# Mutating an antibody Fv against a putative Bacteroidota endonuclease

The target is a putative endonuclease from Bacteroidota, and the sequence used here may be one domain of the protein.

Target sequence: MNFVVYILFSASLGKYYVGQTQDLEVRLQQHNSGRGKFTSTGAPWAVVHQQTFATRAEAVRLETTIKKRGIRRYLEAI

The binder is an antibody Fv of 225 residues, numbered sequentially along each chain rather than by an antibody scheme.

Starting design: VH: QVQLVQSGAEVKKPGSSVKVSCKASGYTFTDHYINWVRQAPGQGLEWMGRVDPDYGRTDYAEKFKKRVTITADKSTSTAYMELSSLRSEDTAVYYCARFSVYIGGKNYWGQGTLVTVSS VL: EIVLTQSPDFQSVTPKEKVTITCSANSAIYNIYWYQQKPDQSPKLWVHGTSLLASGVPSRFSGSGSGTDFTLTINSLEAEDAATYYCHHRYSNSSTFGGGTKVEIK

Structure prediction before any mutation:
């Protein structure tokens, strides 16, 4: 099983979004087709970072770390 | 103003080791990874590895992982790259760099350190 | 392990003409960065997120691509654009560079 933590960027909004999925291609299509409530206004979204884990627990830990640290601080560190 | 200042050029014999330093200033050293990239004369860029200065965690390119050691010293805000078992093919300019994935974030590169390996 | 293959290695181009540089990955990747490097200088970030120009980069540059194939284009070459251009992919625990493309003014 693959759990993907991803970070998206909207050039039109100048904003980032962090999420988790088992299928990033499908999820990105959903964000860009206007199906996500938050992300519908910022399409198109581009992937700027992703990381894949074997377990949901690992993915949740990273997603939580990114949200606590702040997406900008995290992306500037790596 | 972020700066990465590297140690001076070195001439080494095959089979020896080199340790290049990279002193960081103008930012919180533990907040950003330090990457090492080399460039042989007339050749392209090769990523060697990186260190998270906060925890000392490293990632190495497969090509170098048997011979490279990358470390960070928080007390001096200095990162180090040591390459062992030097061969003539290791003649290159070695850069330290602070990358950013953030859109609008800046990359900072050290001035480079020429390491010449000759018999 | 991701491998990036750039093409061409070298091109000599008449001023004002279009330059196209390609970067091909051995498996699908989500984006790339482009760097410009002039002799005796460190590389400069030129394009990030495949298509977003870095600050100060002229609009004659554009980046595009997806999957395994990515392109850097200079619409109308200027003398100051003579440089070597590298593609770069960063992933969670590693990164890799393409072999570079040297662009000269004919």
């Amino acid at each position: 099983m693959n759990f993907v933590v991803y970070i998206l960027f909207s050039a039109s909004l100048g904003k980032y979004y962090v999420g988790q999925t088992q299928d990033l291609e499908v999820r990105l299509q959903q964000h860009n087709s206007g199906r996500g409530k938050f992300t519908s206004t910022g399409a198109p979204w581009a992937v700027v970072h992703q990381q894949t884990f074997a377990t949901r627990a690992e993915a949740v830990r990273l997603e939580t770390t990114i949200k606590k640290r702040g997406i900008r601080r995290y992306l500037e560190a790596i | 103003q972020v700066q990465l200042v590297q140690s001076g050029a070195e001439v080494k014999k095959p089979g020896s080791s080199v340790k290049v330093s990279c002193k960081a200033s103008g930012y919180t050293f533990t907040d950003h990874y330090i990457n090492w990239v080399r460039q042989a004369p007339g050749q392209g860029l090769e990523w060697m590895g990186r260190v998270d200065p906060d925890y000392g965690r490293t990632d190495y390119a497969e090509k170098f992982k048997k011979r490279v050691t990358i470390t960070a010293d928080k007390s001096t805000s200095t990162a180090y790259m040591e390459l062992s078992s030097l061969r003539s093919e290791d003649t290159a300019v070695y850069y330290c760099a602070r990358f950013s994935v953030y859109i609008g974030g800046k990359n900072y590169w050290g001035q480079g350190t020429l390491v010449t390996v000759s018999s | 392990e991701i491998v990036l293959t750039q093409s061409p290695d070298f091109q000599s181009v008449t001023p004002k003409e279009k330059v196209t540089i390609t970067c091909s990955a051995n498996s699908a990747i989500y984006n790339i960065y482009w760097y410009q490097q002039k002799p005796d200088q460190s590389p400069k970030l030129w394009v990030h997120g495949t298509s977003l120009l870095a600050s100060g980069v002229p609009s004659r540059f554009s980046g595009s691509g997806s999957g395994t194939d990515f392109t850097l284009t200079i619409n109308s070459l200027e003398a100051e654009d003579a440089a070597t251009y590298y593609c770069h992919h960063r992933y969670s625990n590693s990164s890799t560079f393409g072999g570079g493309t040297k662009v000269e003014i004919k």

The site spans strand residues of the target, including Phe9, Tyr16, Val47, Val48 and Gln50 to Thr52, and a helical stretch from Ile71 to Ala77 that leads to the terminal Ile78. All structures here are computed, and every statement about binding comes from a prediction of the interface rather than a measurement. Each variant is made from the running best and compared with it.

## Heavy Ile103 to Leu

Heavy Ile103, in CDR-H3, packs against target Phe9, Tyr16 and Val48, and its backbone hydrogen-bonds to Tyr16. With Leu here, the variant ranks lower.

No reliable pose emerges. Leucine is the same size as isoleucine but branches farther from the backbone, so the position may depend on shape as well as hydrophobicity.

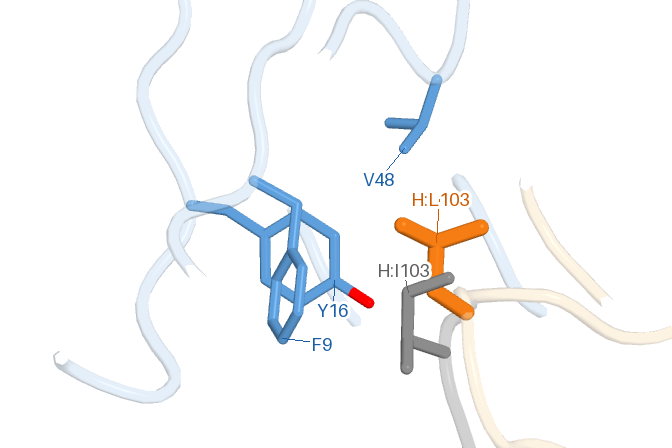
Heavy Ile103 to Leu, laid onto the earlier pose beside target Phe9, Tyr16 and Val48, with the old side chain gray, the new one orange and the target blue. In every panel, a dashed line is a polar contact in that particular model; some don't hold up in repeat predictions, and the text doesn't count them.

## Heavy Tyr102 to Thr

The neighbouring heavy Tyr102 lies against target Tyr16, Arg72, Leu75 and Glu76. The Thr variant is expected to be a far weaker binder.

Its placement is uncertain, but a short, polar side chain probably cannot cover the surface that the ring does.

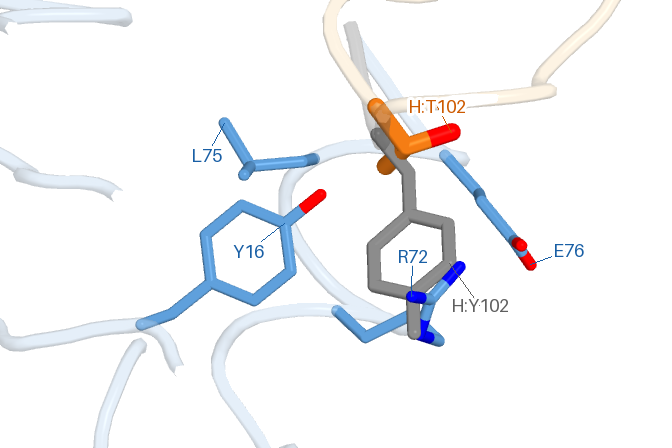
Heavy Tyr102 to Thr, with target Tyr16, Arg72, Leu75 and Glu76.

## Heavy Ser100 to Tyr

Heavy Ser100, also in CDR-H3, only grazes target Leu75 and Glu76. Changing it to Tyr is predicted to be severely damaging.

The complex cannot be modelled with confidence. A residue that makes little contact may still have little room, and a ring could crowd the loop against the target helix.

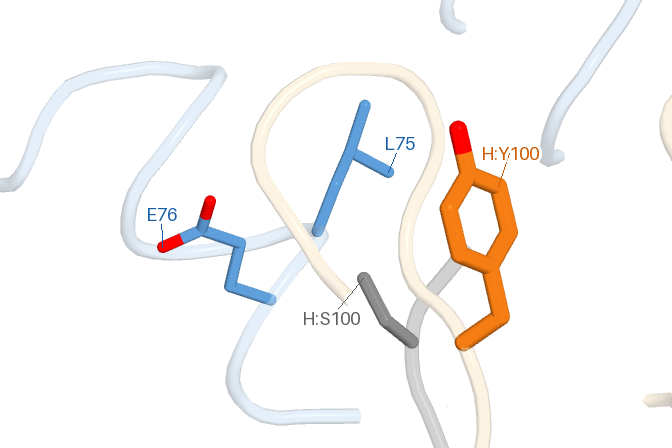
Heavy Ser100 to Tyr, laid onto the earlier pose, with target Leu75 and Glu76.

## Light Tyr30 to Gly

Light Tyr30, in CDR-L1, rests along target Val47, Val48, His49 and Gln50. The mutation to Gly is expected to reduce affinity.

There is no dependable pose to inspect. Glycine gives up the ring's packing and makes the backbone more flexible, and either could contribute.

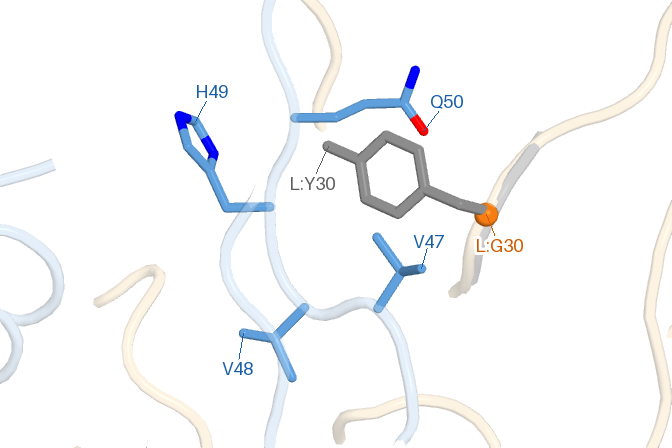
Light Tyr30 to Gly, laid onto the earlier pose, with target Val47, Val48, His49 and Gln50.

## Heavy Ser100 to Asp

This variant puts Asp in place of heavy Ser100, at the edge of target Leu75 and Glu76. It ranks far lower.

Its binding mode is unresolved, though a carboxylate would plausibly repel target Glu76. Together with the Tyr result, this suggests that the position needs something small and uncharged.

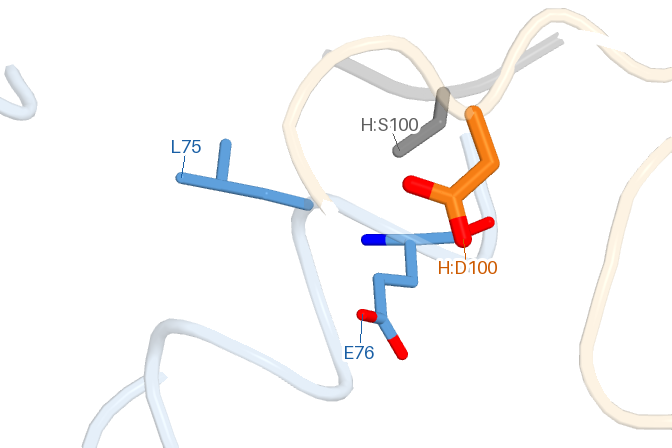
Heavy Ser100 to Asp, laid onto the earlier pose, with target Leu75 and Glu76.

## Heavy Phe99 to Tyr

Heavy Phe99, in CDR-H3, makes only glancing contact with target Glu76. Adding a hydroxyl to give Tyr is predicted to be damaging.

The new ring brushes target Ile78, and heavy Ser100 now packs against target Glu76. These contacts do not explain the decline.

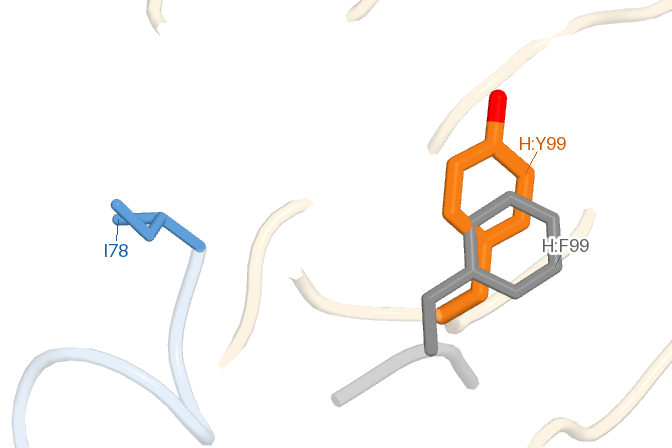
Heavy Phe99 to Tyr, with target Ile78.

## Light Tyr33 to Ala

Light Tyr33, in CDR-L1, hardly reaches target Val48. With Ala, the design is expected to be a weaker binder.

The prediction settles on no clear pose. Since so little direct contact is at stake, the ring may matter as a support for neighbouring binder loops.

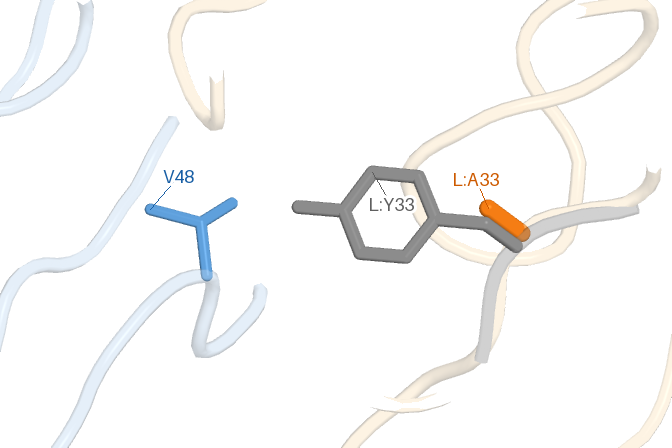
Light Tyr33 to Ala, with target Val48.

## Light Tyr30 to Leu

Here Leu replaces the light Tyr30 ring that covers target Val47 to Gln50. This mutation is expected to reduce affinity sharply.

The pose is again uncertain. Both Gly and Leu fall short, suggesting a need for tyrosine's flat ring or hydroxyl, although nothing shows why Leu fares worse than having no side chain.

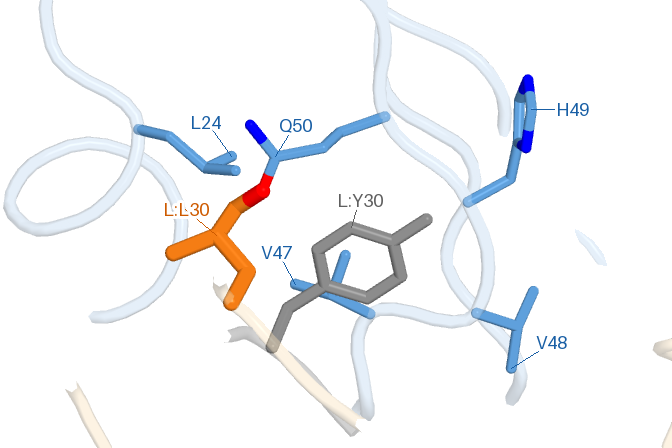
Light Tyr30 to Leu, with target Leu24, Val47, Val48, His49 and Gln50.

## Heavy Tyr102 to Trp

Heavy Tyr102, which contacts target Tyr16, Arg72, Leu75 and Glu76, now becomes Trp. The variant ranks higher and becomes the running best.

The indole keeps those partners and also reaches target Ile71. Light Tyr30 meanwhile trades target Val48 and His49 for the helix residues Leu24 and Leu28. Broader aromatic coverage is the likely benefit, which also fits the loss with Thr.

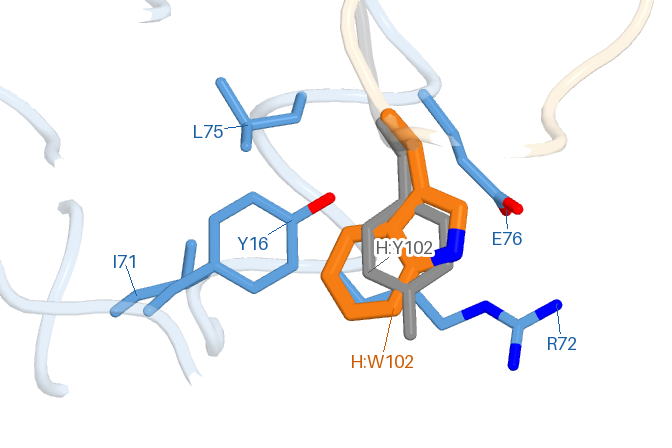
Heavy Tyr102 to Trp, with target Tyr16, Ile71, Arg72, Leu75 and Glu76.

## Light Ser92 to Asn

In the running best, light Ser92 of CDR-L3 skims target His49 to Thr52. Its mutation to Asn is predicted to be advantageous and is carried forward with heavy Trp102.

Light Asn92 packs against target Gln51, forms a backbone-to-backbone hydrogen bond with Gln50 and hydrogen-bonds to the backbone of Thr52. The longer amide side chain probably helps fasten the loop to the strand's exposed polar groups.

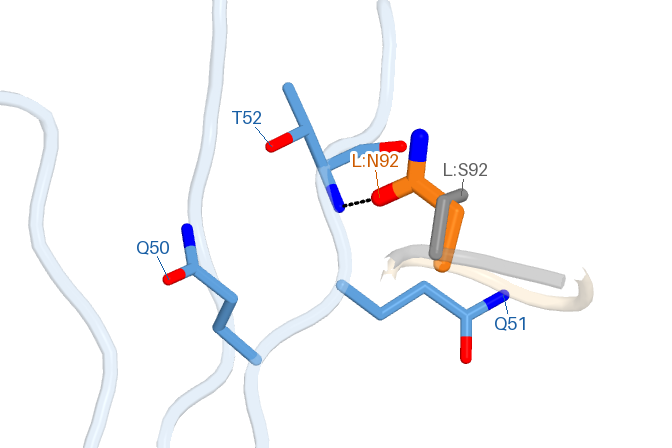
Light Ser92 to Asn, with target Gln50, Gln51 and Thr52.

## Light Ser51 to Phe

Light Ser51, in CDR-L2, has no consistent contact with the target. The Phe variant ranks lower.

The ring packs against target Pro44 and Ala46. Light Tyr33 gains a hydrogen bond to the backbone of target Val48, while light Tyr30 swaps target Leu28 for Glu25. The bulk may shift the light chain unfavorably, so added contacts are no guarantee of a better design.

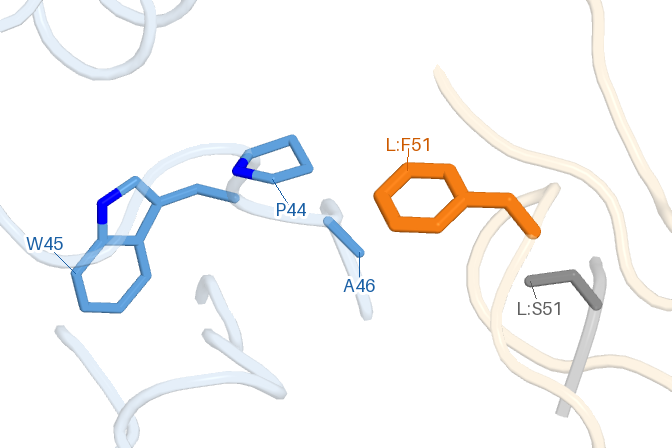
Light Ser51 to Phe, with target Pro44, Trp45 and Ala46.

## Heavy Val101 to Ala

Heavy Val101, in CDR-H3, packs against target Val48, Leu75 and Ile78 and forms a backbone-to-backbone hydrogen bond with Leu75. Trimming it to Ala is expected to enhance affinity, and this mutation joins the running best.

Alanine gives up target Val48 but keeps the other interactions. Heavy Ser100 gains a hydrogen bond to target Glu76, while light Asn93 loses one to target Gln51. The smaller side chain may let CDR-H3 sit more snugly against the helix.

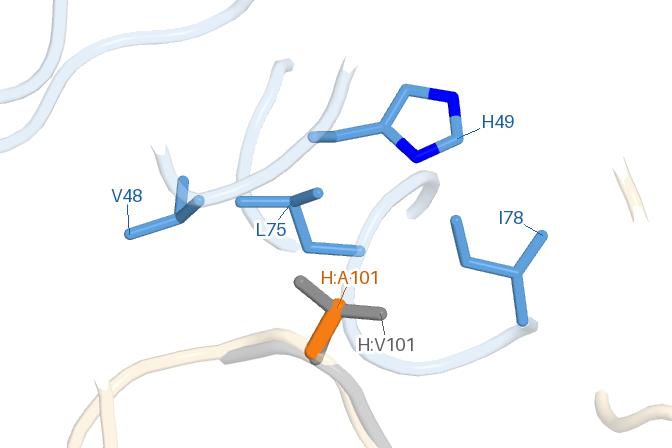
Heavy Val101 to Ala, with target Val48, His49, Leu75 and Ile78.

## Heavy Phe99 to Trp

Heavy Phe99 now lightly touches target Glu76 and Ile78. The mutation to Trp is predicted to be tolerated, with no clear gain, so Phe stays.

Tryptophan makes the same marginal contacts. Size alone therefore seems unlikely to explain the earlier loss with Tyr, whose hydroxyl may have been poorly placed.

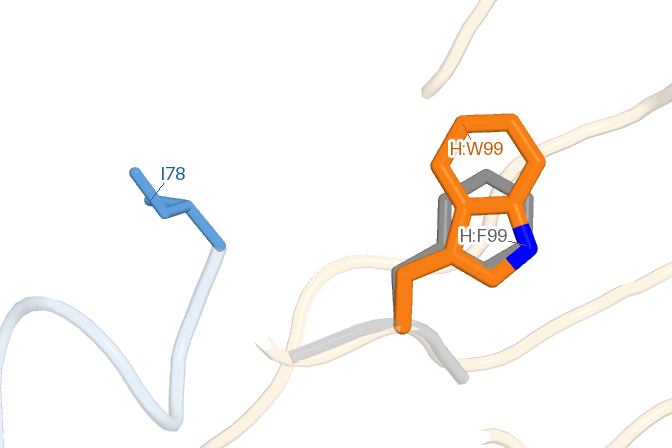
Heavy Phe99 to Trp, with target Ile78.

## Heavy Ile103 to Val

Heavy Ile103, still against target Phe9, Tyr16 and Val48, is shortened to Val. The variant ranks about level with the running best, which keeps Ile.

Valine retains the packing on target Phe9 and Tyr16 and the backbone hydrogen bond. The Val48 contact goes, as does the bond from light Asn31 to the backbone of target Val47. Unlike Leu, both Val and Ile branch at the beta carbon, which may be what this position needs, although Leu was tried in an earlier design.

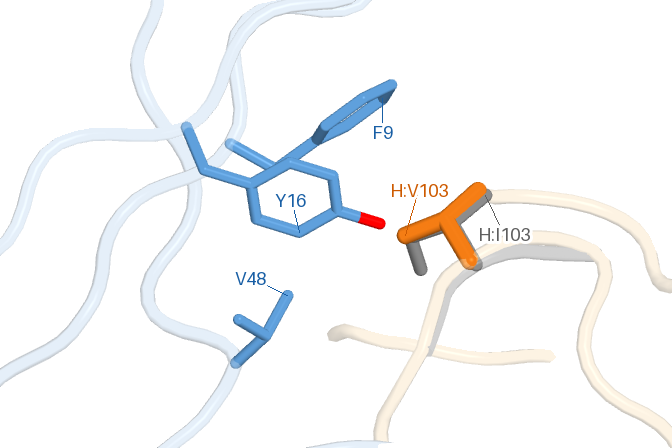
Heavy Ile103 to Val, with target Phe9, Tyr16 and Val48.

## Heavy Gly105 to Asn

Heavy Gly105, in CDR-H3, makes only faint contact with target Glu76. With Asn, the design is expected to be a much weaker binder, so Gly stays.

Asparagine adds no firmer contact. Heavy Ser100 loses its hydrogen bond to target Glu76, heavy Trp102 loses target Ile71, and light Tyr30 loses a hydrogen bond to the backbone of target Glu25. Glycine probably permits a loop shape on which these contacts depend.

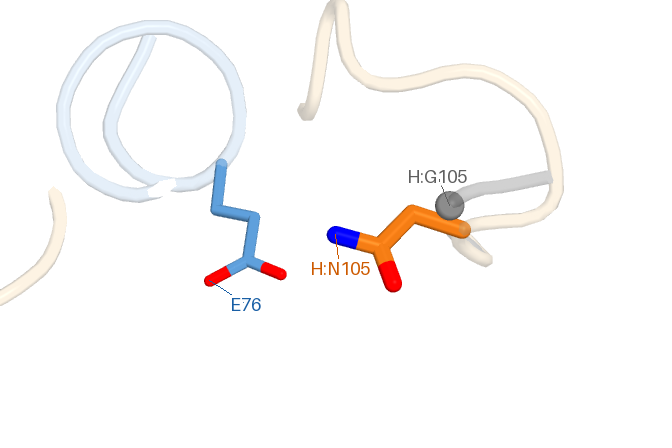
Heavy Gly105 to Asn, with target Glu76.

## The resulting design

The best design overall combines heavy Tyr102 to Trp, light Ser92 to Asn and heavy Val101 to Ala. It ranks far higher than the start, and its interface is predicted with confidence.

Final design: VH: QVQLVQSGAEVKKPGSSVKVSCKASGYTFTDHYINWVRQAPGQGLEWMGRVDPDYGRTDYAEKFKKRVTITADKSTSTAYMELSSLRSEDTAVYYCARFSAWIGGKNYWGQGTLVTVSS VL: EIVLTQSPDFQSVTPKEKVTITCSANSAIYNIYWYQQKPDQSPKLWVHGTSLLASGVPSRFSGSGSGTDFTLTINSLEAEDAATYYCHHRYNNSSTFGGGTKVEIK

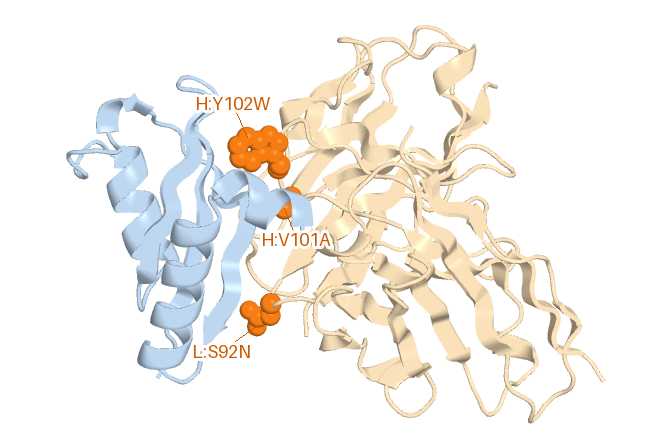
The whole final complex, with the target pale blue, the binder pale orange and the side chains that differ from the start as orange spheres.

## What this target wants from a binder

The predictions favor a CDR-H3 that pairs large side chains with small ones. Heavy position 102 does best with a broad aromatic against target Tyr16, Ile71, Arg72, Leu75 and Glu76. Heavy 103 suits a beta-branched hydrophobe against target Phe9 and Tyr16. Around them, the preference is for heavy Ala101 against target Leu75, heavy Ser100 bonded to target Glu76, and Gly at heavy 105.

In the light chain, the predictions favor Tyr30 against target Leu24, Leu28, Val47 and Gln50, and Asn92 bonded to the backbone of target Thr52. The modelled interface also uses hydrogen bonds to the target backbone from heavy His32, heavy Tyr33, light Asn31 and light Arg90, along with light Leu52 packing on target Phe9, though none of these positions was varied.

The predictions disfavor bulk or negative charge at heavy 100, Tyr at heavy 99, Leu at heavy 103, Asn at heavy 105 and Phe at light 51. They also argue against removing the rings at heavy 102, light 30 and light 33.